# Side-chain swaps in a nanobody against a bacterial DUF3969 protein

The surface covered by this nanobody was a largely helical face of a bacterial DUF3969 family protein, where tryptophans and histidines lay among acidic side chains. All structures and binding outcomes described here were predicted by computer, and none was measured.

Target sequence: MLQPASLAILQLLDSKTVPDKEVRYLIGWQALVLVELLQRRLVTVRYAEQMLFNLDVVQRLDRRRLRDCVEVVDWGMQLEDWEAHTPEHLTEALSRIGGLAQRLLAPRNRAQAKRKNKKQIRIRPRSAGRQADANR

Starting nanobody: EVKLVESGGGLVQPGGSLRLSCAASGSTSSLNIMGWYRQTPGKQRDLVADIIRRGGAMYGDSVKGRFTISRDNTKNTVYLQMNSLKPEDTAVYYCYGLVRGQEPYWGQGTQVTVSS

The two are predicted to dock like this:
């Protein structure tokens, strides 16, 4: 039996009108919230799997070709096995998932856009007009 | 269902390098985590490194910076590159693979000996 919040994320992932940027935002924030709750022992790994870290979510992210989101969820799907067999890695795994999730929330553009390359020094471009943060 | 076979162990001097391989066969599409443990006689197994299918990796503190785990999904093989080896790294190294909801799969082990 799916939980109501779990149904909502799947409906969102199935939508053809929700853009990939919004999907990354939702996956990133939901993963960060679950990591925080797991670190505080306020929810179980099983709960986090039911809400986000499951195959139904992965398959939908794969169909969208959102590899960065798939990586976050795929790490999360392993938490039960780490907890059962290698608990000494669980804290590091949660920290890694949080770091990956934060990257989903960051501006996408490597600013140094590819074509022009002033790759070198990188002053993080402040959003300016172009889409605010054209953070591309 | 899954079989894991390690190779690459041996004797090496301190400061040297070795590369371990672990080839998986059988129902390998379900192996999401692969990794390495090591065992010194009389001690508990020591977790060396894990890697998930997409290449994210974690390391035990004693090997971080010296060992690198990598994975070739087209060959169903995981590798452990061990650099700057120390006598404390002497152990039997076991490859393992995790499938959700199942007991871990283990290889037979390969001996690594670091001695002058």
């Amino acid at each position: 039996m799916l939980q109501p919040a779990s149904l909502a994320i799947l409906q969102l992932l199935d939508s053809k009108t929700v853009p990939d940027k919004e999907v990354r935002y939702l996956i990133g924030w939901q993963a960060l919230v679950l990591v925080e709750l797991l670190q505080r022992r306020l929810v179980t790994v099983r709960y986090a799997e039911q809400m986000l870290f499951n195959l139904d979510v992965v398959q939908r992210l794969d169909r969208r070709r959102l590899r960065d989101c798939v990586e976050v969820v795929d790490w999360g799907m392993q938490l039960e096995d780490w907890e059962a067999h290698t608990p000494e890695h669980l804290t590091e795994a949660l920290s890694r998932i949080g770091g990956l999730a934060q990257r989903l929330l960051a501006p996408r553009n490597r600013a140094q856009a590819k074509r022009k390359n002033k790759k070198q020094i990188r002053i993080r471009p402040r959003s300016a007009g172009r889409q605010a943060d054209a953070n591309r | 269902e899954v079989k894991l076979v390690e190779s690459g162990g041996g004797l090496v001097q301190p400061g040297g390098s070795l590369r371990l391989s672990c080839a998986a066969s059988g129902s390998t599409s379900s192996l999401n985590i692969m990794g390495w443990y090591r065992q010194t006689p009389g001690k508990q197994r020591d977790l060396v490194a894990d890697i998930i299918r997409r290449g994210g990796a974690m390391y035990g503190d004693s090997v971080k910076g010296r060992f690198t785990i990598s994975r070739d999904n087209t060959k169903n093989t995981v590798y452990l590159q061990m650099n700057s080896l120390k006598p404390e790294d002497t152990a039997v190294y076991y490859c393992y693979g995790l499938v959700r909801g199942q007991e871990p799969y283990w290889g037979q082990g390969t001996q690594v000996t670091v001695s002058s």

Residues are numbered sequentially along each chain, without an antibody numbering scheme. At the outset, the binder's CDR2 lay over target W75, W82 and H89, while CDR3 reached target E49, E80, D81 and H85. Each mutant was made from, and compared with, the best design so far, called the template.

## 1. D50S+A57G+P104N

D50S+A57G+P104N, applied to the starting binder, yielded a looser predicted binder. In CDR2, D50 had hydrogen-bonded to target W82 and H89, and the backbone of A57 to target R96. In CDR3, P104 had rested on target H85. The mutant could not be placed reliably on the target. Serine may have been too short to replace the aspartate, and the other swaps may have made the loops more flexible, but these effects were not separated.

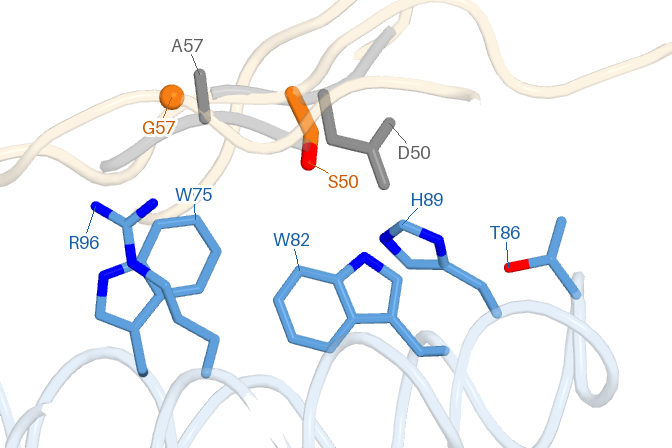
D50S and A57G near target W82, H89 and R96, with old side chains in gray, new ones in orange and target residues in blue. Dashes in these pictures mark polar contacts in a single prediction; the discussion ignores those that don't recur across predictions.

## 2. R53L+G56A+P104A

The R53L+G56A+P104A mutant was predicted to associate less readily than the template. In CDR2, R53 had held no lasting contact and G56 had only grazed target W75, while P104 in CDR3 had met target H85. No dependable binding position emerged. Since little direct contact was at stake, altered loop shape was a possible cause.

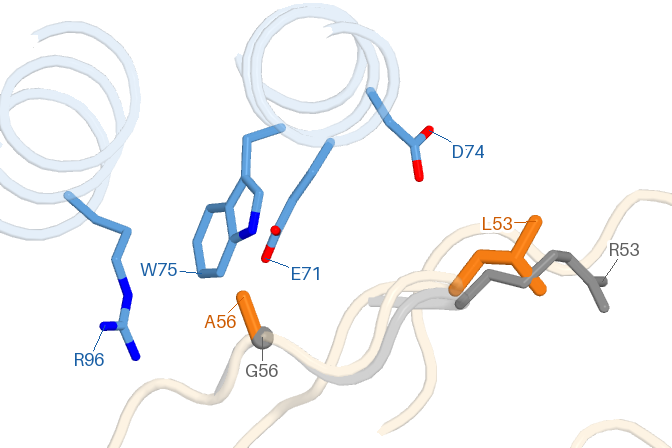
G56A and R53L laid onto the template's pose, near target E71, D74 and W75.

## 3. I52R

Predicted binding after I52R remained comparable. The CDR2 isoleucine had lain against target W75 and W82. Arginine preserved those contacts, touched Q78 and formed salt bridges with target E71 and D74. The cost of immobilizing a long side chain and stripping water from its charge may have offset these additions. The template kept isoleucine.

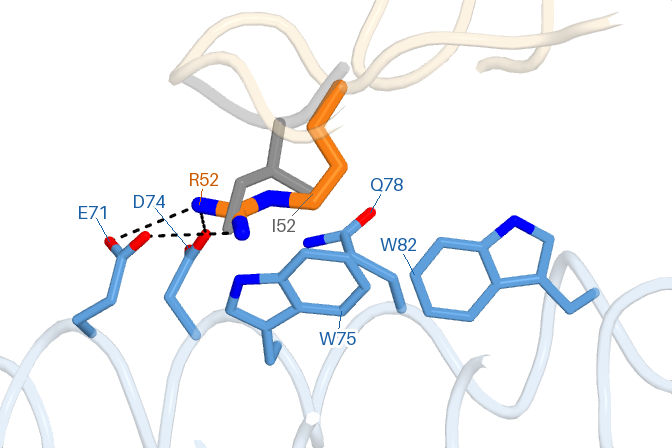
I52R among target E71, D74, W75, Q78 and W82.

## 4. I33L+R54I+A57P

I33L+R54I+A57P yielded a much looser predicted binder. I33 in CDR1 had contacted target Q78 and W82. In CDR2, R54 had paired with target D62 and leaned on V70, and A57 had bonded through its backbone to target R96. The mutant's placement was uncertain. Isoleucine cannot form a salt bridge, and proline restricts the backbone and lacks an amide hydrogen, so several losses may have combined.

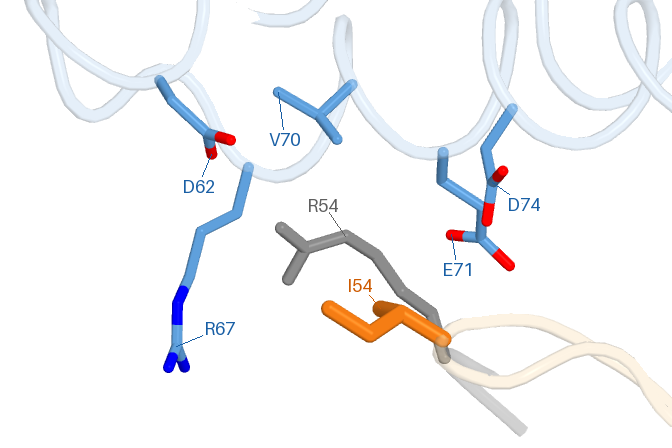
R54I laid onto the template's pose, near target D62, V70 and D74.

## 5. I33L+D50H+R100Y

The I33L+D50H+R100Y mutant was predicted to associate far less readily, and no convincing complex was obtained. The swaps reshaped the side chain beside target Q78 and W82, put a ring in place of the carboxylate bonded to target W82 and H89, and removed the CDR3 arginine paired with target E49 and E80. Tyrosine offered that acidic patch no countercharge, though any of the swaps could have been responsible.

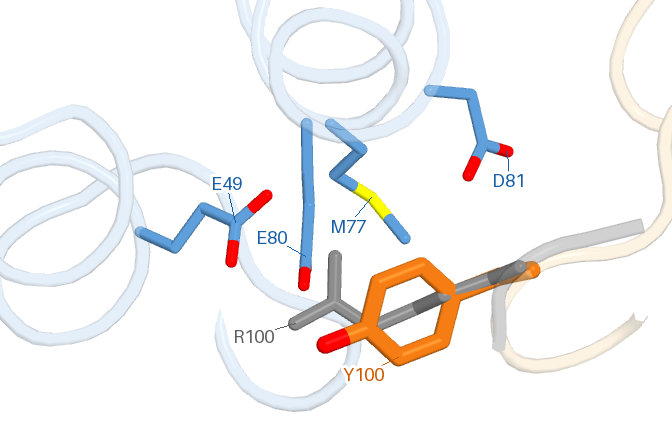
R100Y laid onto the template's pose, near target E49, E80 and D81.

## 6. S30G+Y59F+L98F

Predicted binding after S30G+Y59F+L98F improved. In CDR3, L98 had touched only target D81, whereas phenylalanine extended to H85 and T86 as well. Meanwhile, the binder's framework residue Y37 lost its contact with T86. Position 30 in CDR1 had no stable contact before or after, and F59 in CDR2 brushed target E92 in addition to the H89 that tyrosine had skimmed.

Broader coverage by the ring at 98 was the most visible explanation, but that swap was not tested alone. All three were carried into the new template.

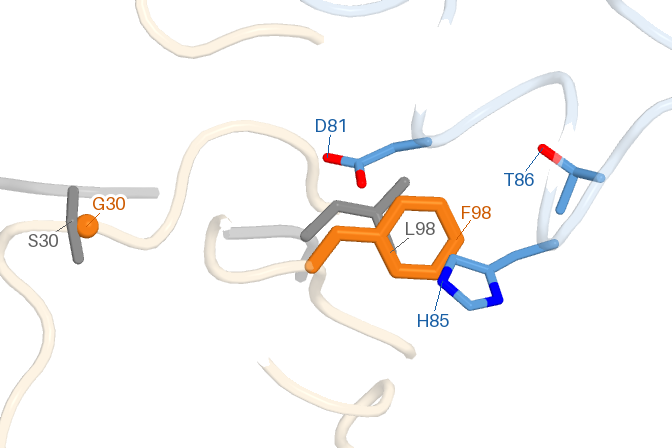
L98F and S30G, with target D81, H85 and T86.

## 7. G56H

G56H yielded a much looser predicted binder. Glycine had sat at the edge of target W75, and with histidine there the nanobody found no reliable position. Because this swap stood alone, it showed that a residue with almost no contact could still matter. Glycine probably allowed a close approach, or a CDR2 backbone conformation, that larger residues disfavor.

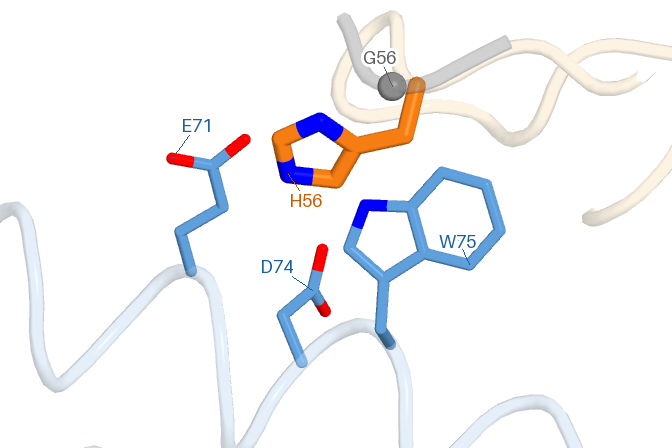
G56H beside target E71, D74 and W75.

## 8. I52V+Y96F+P104V

The I52V+Y96F+P104V mutant was predicted to associate far less readily, with no trustworthy pose. In this template, I52 had nestled against target W75, Q78 and W82, and valine was a carbon shorter. In CDR3, Y96, which had lightly touched target T86, lost its hydroxyl, and the rigid proline beside target H85 was replaced. Individually modest changes may have added up to a poor fit.

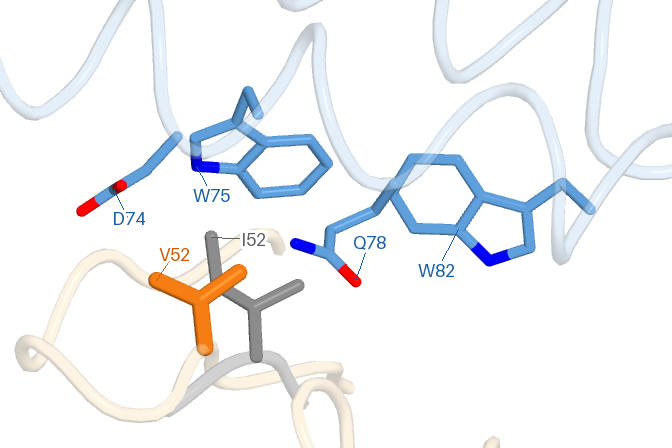
I52V near target D74, W75, Q78 and W82.

## 9. D50N+G56N+R100I

Predicted binding after D50N+G56N+R100I deteriorated sharply, and the complex could not be modelled with confidence. Asparagine resembles D50 in shape but lacks the charge that may have strengthened its hydrogen bonds to target W82 and H89. R100 had only skimmed target E49 and M77 in this template, so its direct contribution was unclear. Replacing G56, already shown to be sensitive, might have been enough.

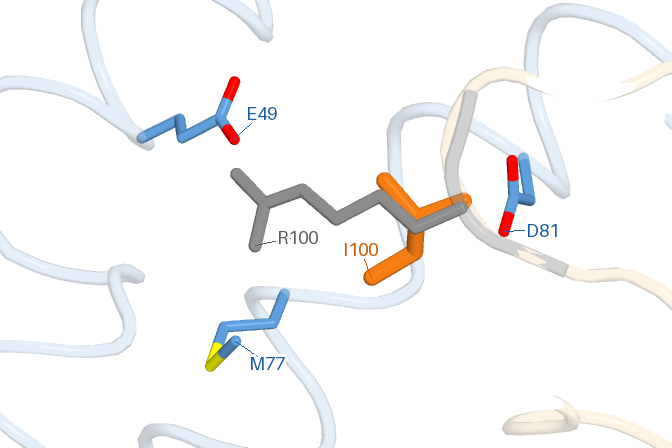
R100I laid onto the template's pose, near target E49, M77 and D81.

## 10. M58L

M58L yielded a tighter predicted binder. This CDR2 side chain occupied a largely aromatic hollow formed by target W75, W82, H89, E92 and A93. Leucine touched the same residues as methionine, so the contacts alone did not explain the gain. Being branched and less flexible, it may have fitted more snugly or given up less freedom on binding. This mutant became the template.

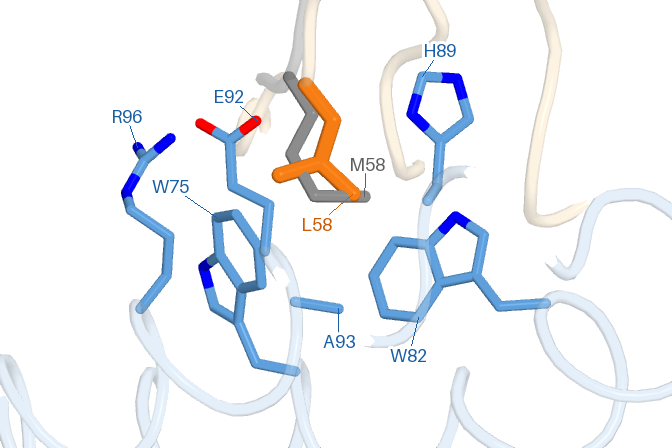
M58L among target W75, W82, H89, E92 and A93.

## 11. D50R+G56S+P104L

The D50R+G56S+P104L mutant was predicted to associate far less readily, and its position on the target was unresolved. D50, now hydrogen-bonded only to target W82, gave way to a long cation unsuited to accepting a bond from the indole NH. The glycine by target W75 and the proline by target H85 were lost too, so the effect could not be assigned to charge reversal alone.

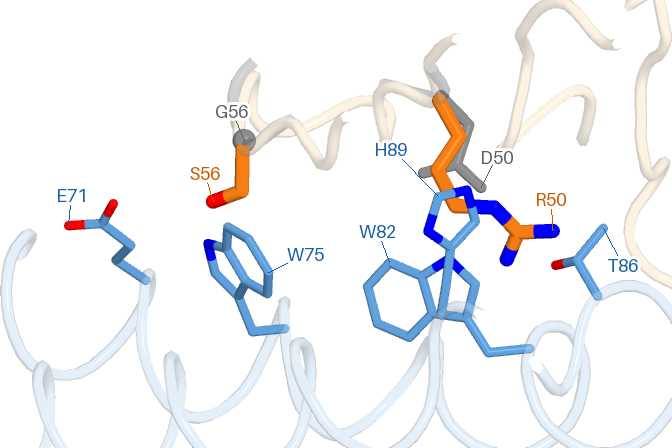
D50R and G56S laid onto the template's pose, near target W75, W82 and H89.

## 12. D50P+L58D+Y96N

Predicted binding after D50P+L58D+Y96N deteriorated greatly, leaving no credible pose. Proline could not reproduce the side-chain bond from D50 to target W82, and asparagine removed the ring that had by now settled against target T86. Aspartate at binder position 58 would have brought a negative charge among the target's tryptophans and next to its E92. Each change was a plausible liability.

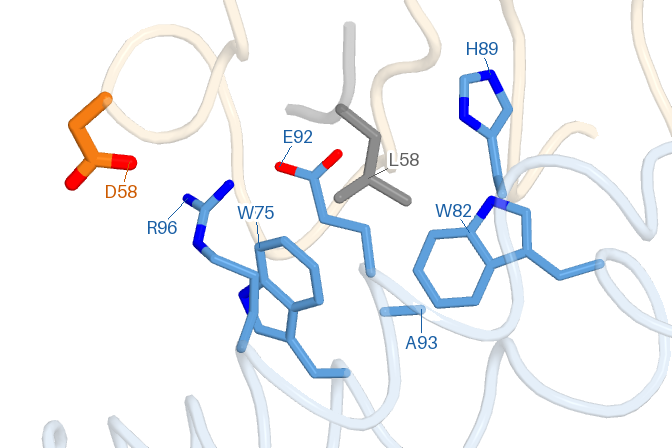
L58D laid onto the template's pose, among target W75, W82, H89 and E92.

## 13. A57L

A57L yielded a looser predicted binder. The backbone hydrogen bond to target R96 survived, and leucine added contacts with Q131 and A132 near the target's C terminus. The contacts therefore offered no clear reason for the decline. If that polar tail was mobile, touching it may have contributed little, so additional contact was no guarantee of a better design.

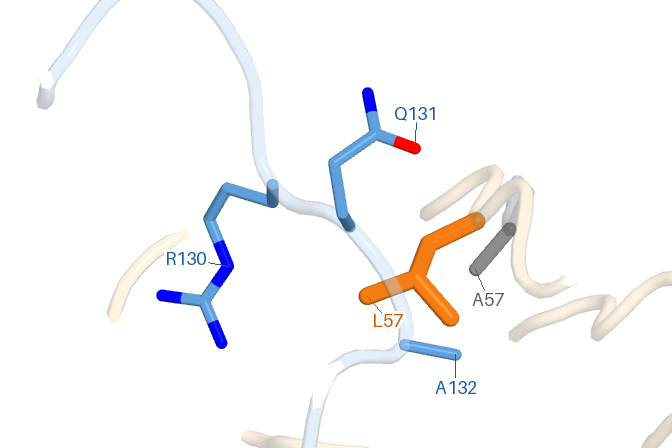
A57L beside target R130, Q131 and A132.

## 14. I33V+G56S+F59L

The I33V+G56S+F59L mutant was predicted to associate far less readily. V33 still touched target Q78 but no longer reached W82. S56 pressed against target E71 and W75, and L59 brushed target E92 and R96, where phenylalanine had brushed H89 and E92. Target T86 regained binder Y37 but lost binder F98. Thinner coverage of W82 and the loss of glycine at 56 were both reasonable suspects.

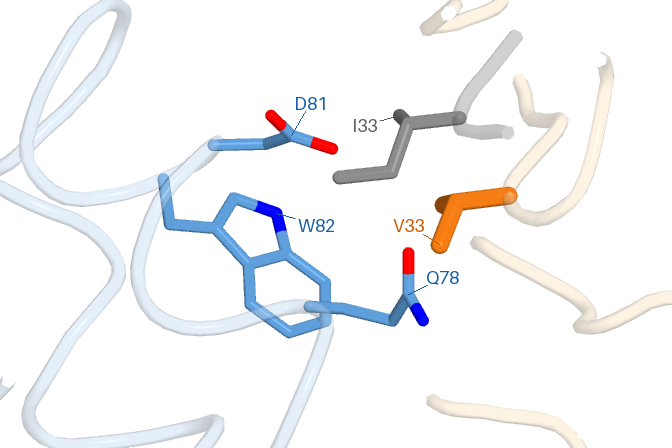
I33V near target Q78, D81 and W82.

## 15. F98K

Predicted binding after F98K deteriorated markedly. Phenylalanine had spanned target D81, H85 and T86. Lysine might have seemed a natural partner for D81, yet the mutant had no well-supported pose. Since both leucine and phenylalanine had been accommodated here, the site appeared to need nonpolar bulk more than a complementary charge.

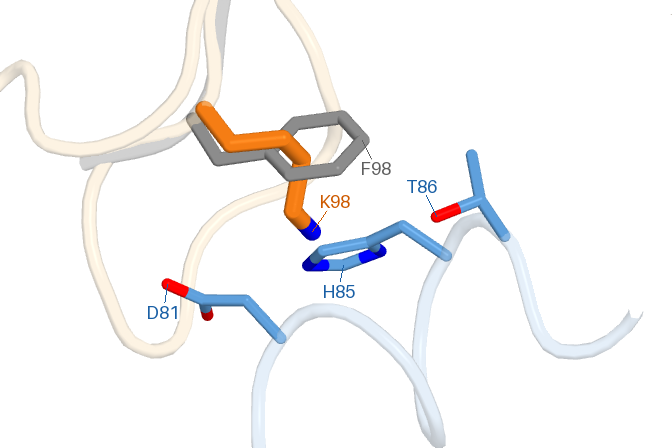
F98K laid onto the template's pose, near target D81, H85 and T86.

## 16. D50E+R54Y+Y96H

D50E+R54Y+Y96H yielded a much looser predicted binder. E50 preserved the hydrogen bond to target W82. Y54 stayed against target V70 and D74 but lacked the salt bridges that arginine had made with D62 and D74. H96 no longer held contact with target T86. The nanobody also shifted, and binder L58 lost touch with target A93. The lost ion pairs or the longer acid at 50 may have displaced it, though no swap was isolated.

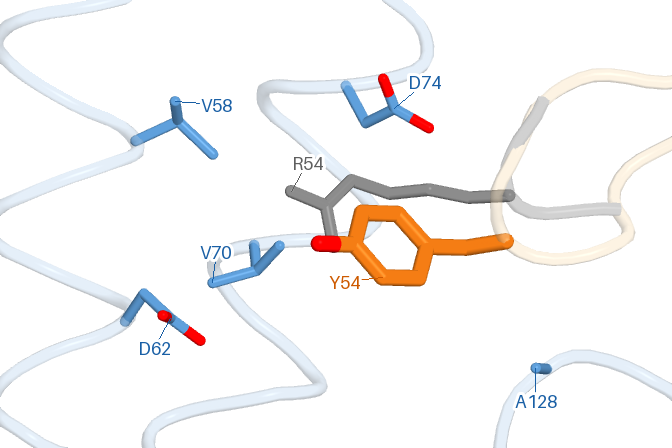
R54Y near target D62, V70 and D74.

## The resulting design

The best design was mutant 10, which carried S30G+M58L+Y59F+L98F relative to the start. It was predicted to bind far better than the starting nanobody, although confidence in its modelled interface was only moderate.

Final nanobody: EVKLVESGGGLVQPGGSLRLSCAASGSTSGLNIMGWYRQTPGKQRDLVADIIRRGGALFGDSVKGRFTISRDNTKNTVYLQMNSLKPEDTAVYYCYGFVRGQEPYWGQGTQVTVSS

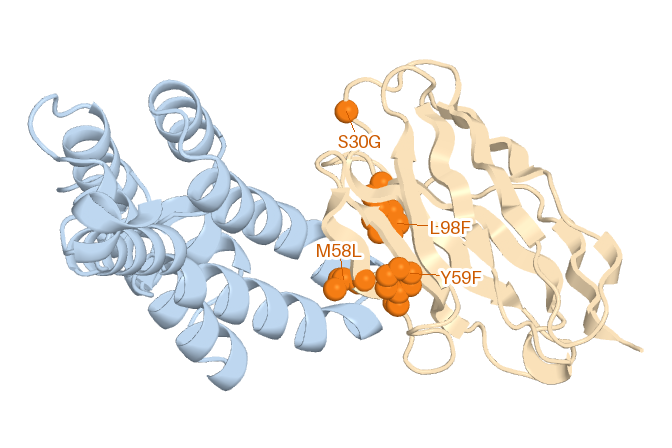
The whole final complex, with the target in pale blue, the binder in pale orange and side chains that differ from the start as orange spheres.

## What this target wants from a binder

The predictions favored a nonpolar core over the target's tryptophans and histidines. Leucine suited binder position 58, in the hollow bounded by target W75, W82 and H89, and the best design spread F98 across target D81, H85 and T86. Binder I33 and I52 covered target Q78 and W82, with arginine tolerated at 52. Binder L47 and Y96 met target T86, and P104 met H85.

Around this core, the favored design kept binder D50 bonded to target W82 and the A57 backbone bonded to target R96. Positive side chains faced the acidic rim: binder R54 paired with target D62 and D74, R100 with E49, E80 and D81, and framework K64 with E92, though binder D61 placed a like charge near E92. Mutants replacing D50, R54, R100 or P104 always fared worse, but each carried other swaps, so support for these residues was indirect.

The clearest things to avoid came from single swaps: histidine at 56, leucine at 57 and lysine at 98. The predictions favored keeping G56 and A57 small and position 98 large and nonpolar.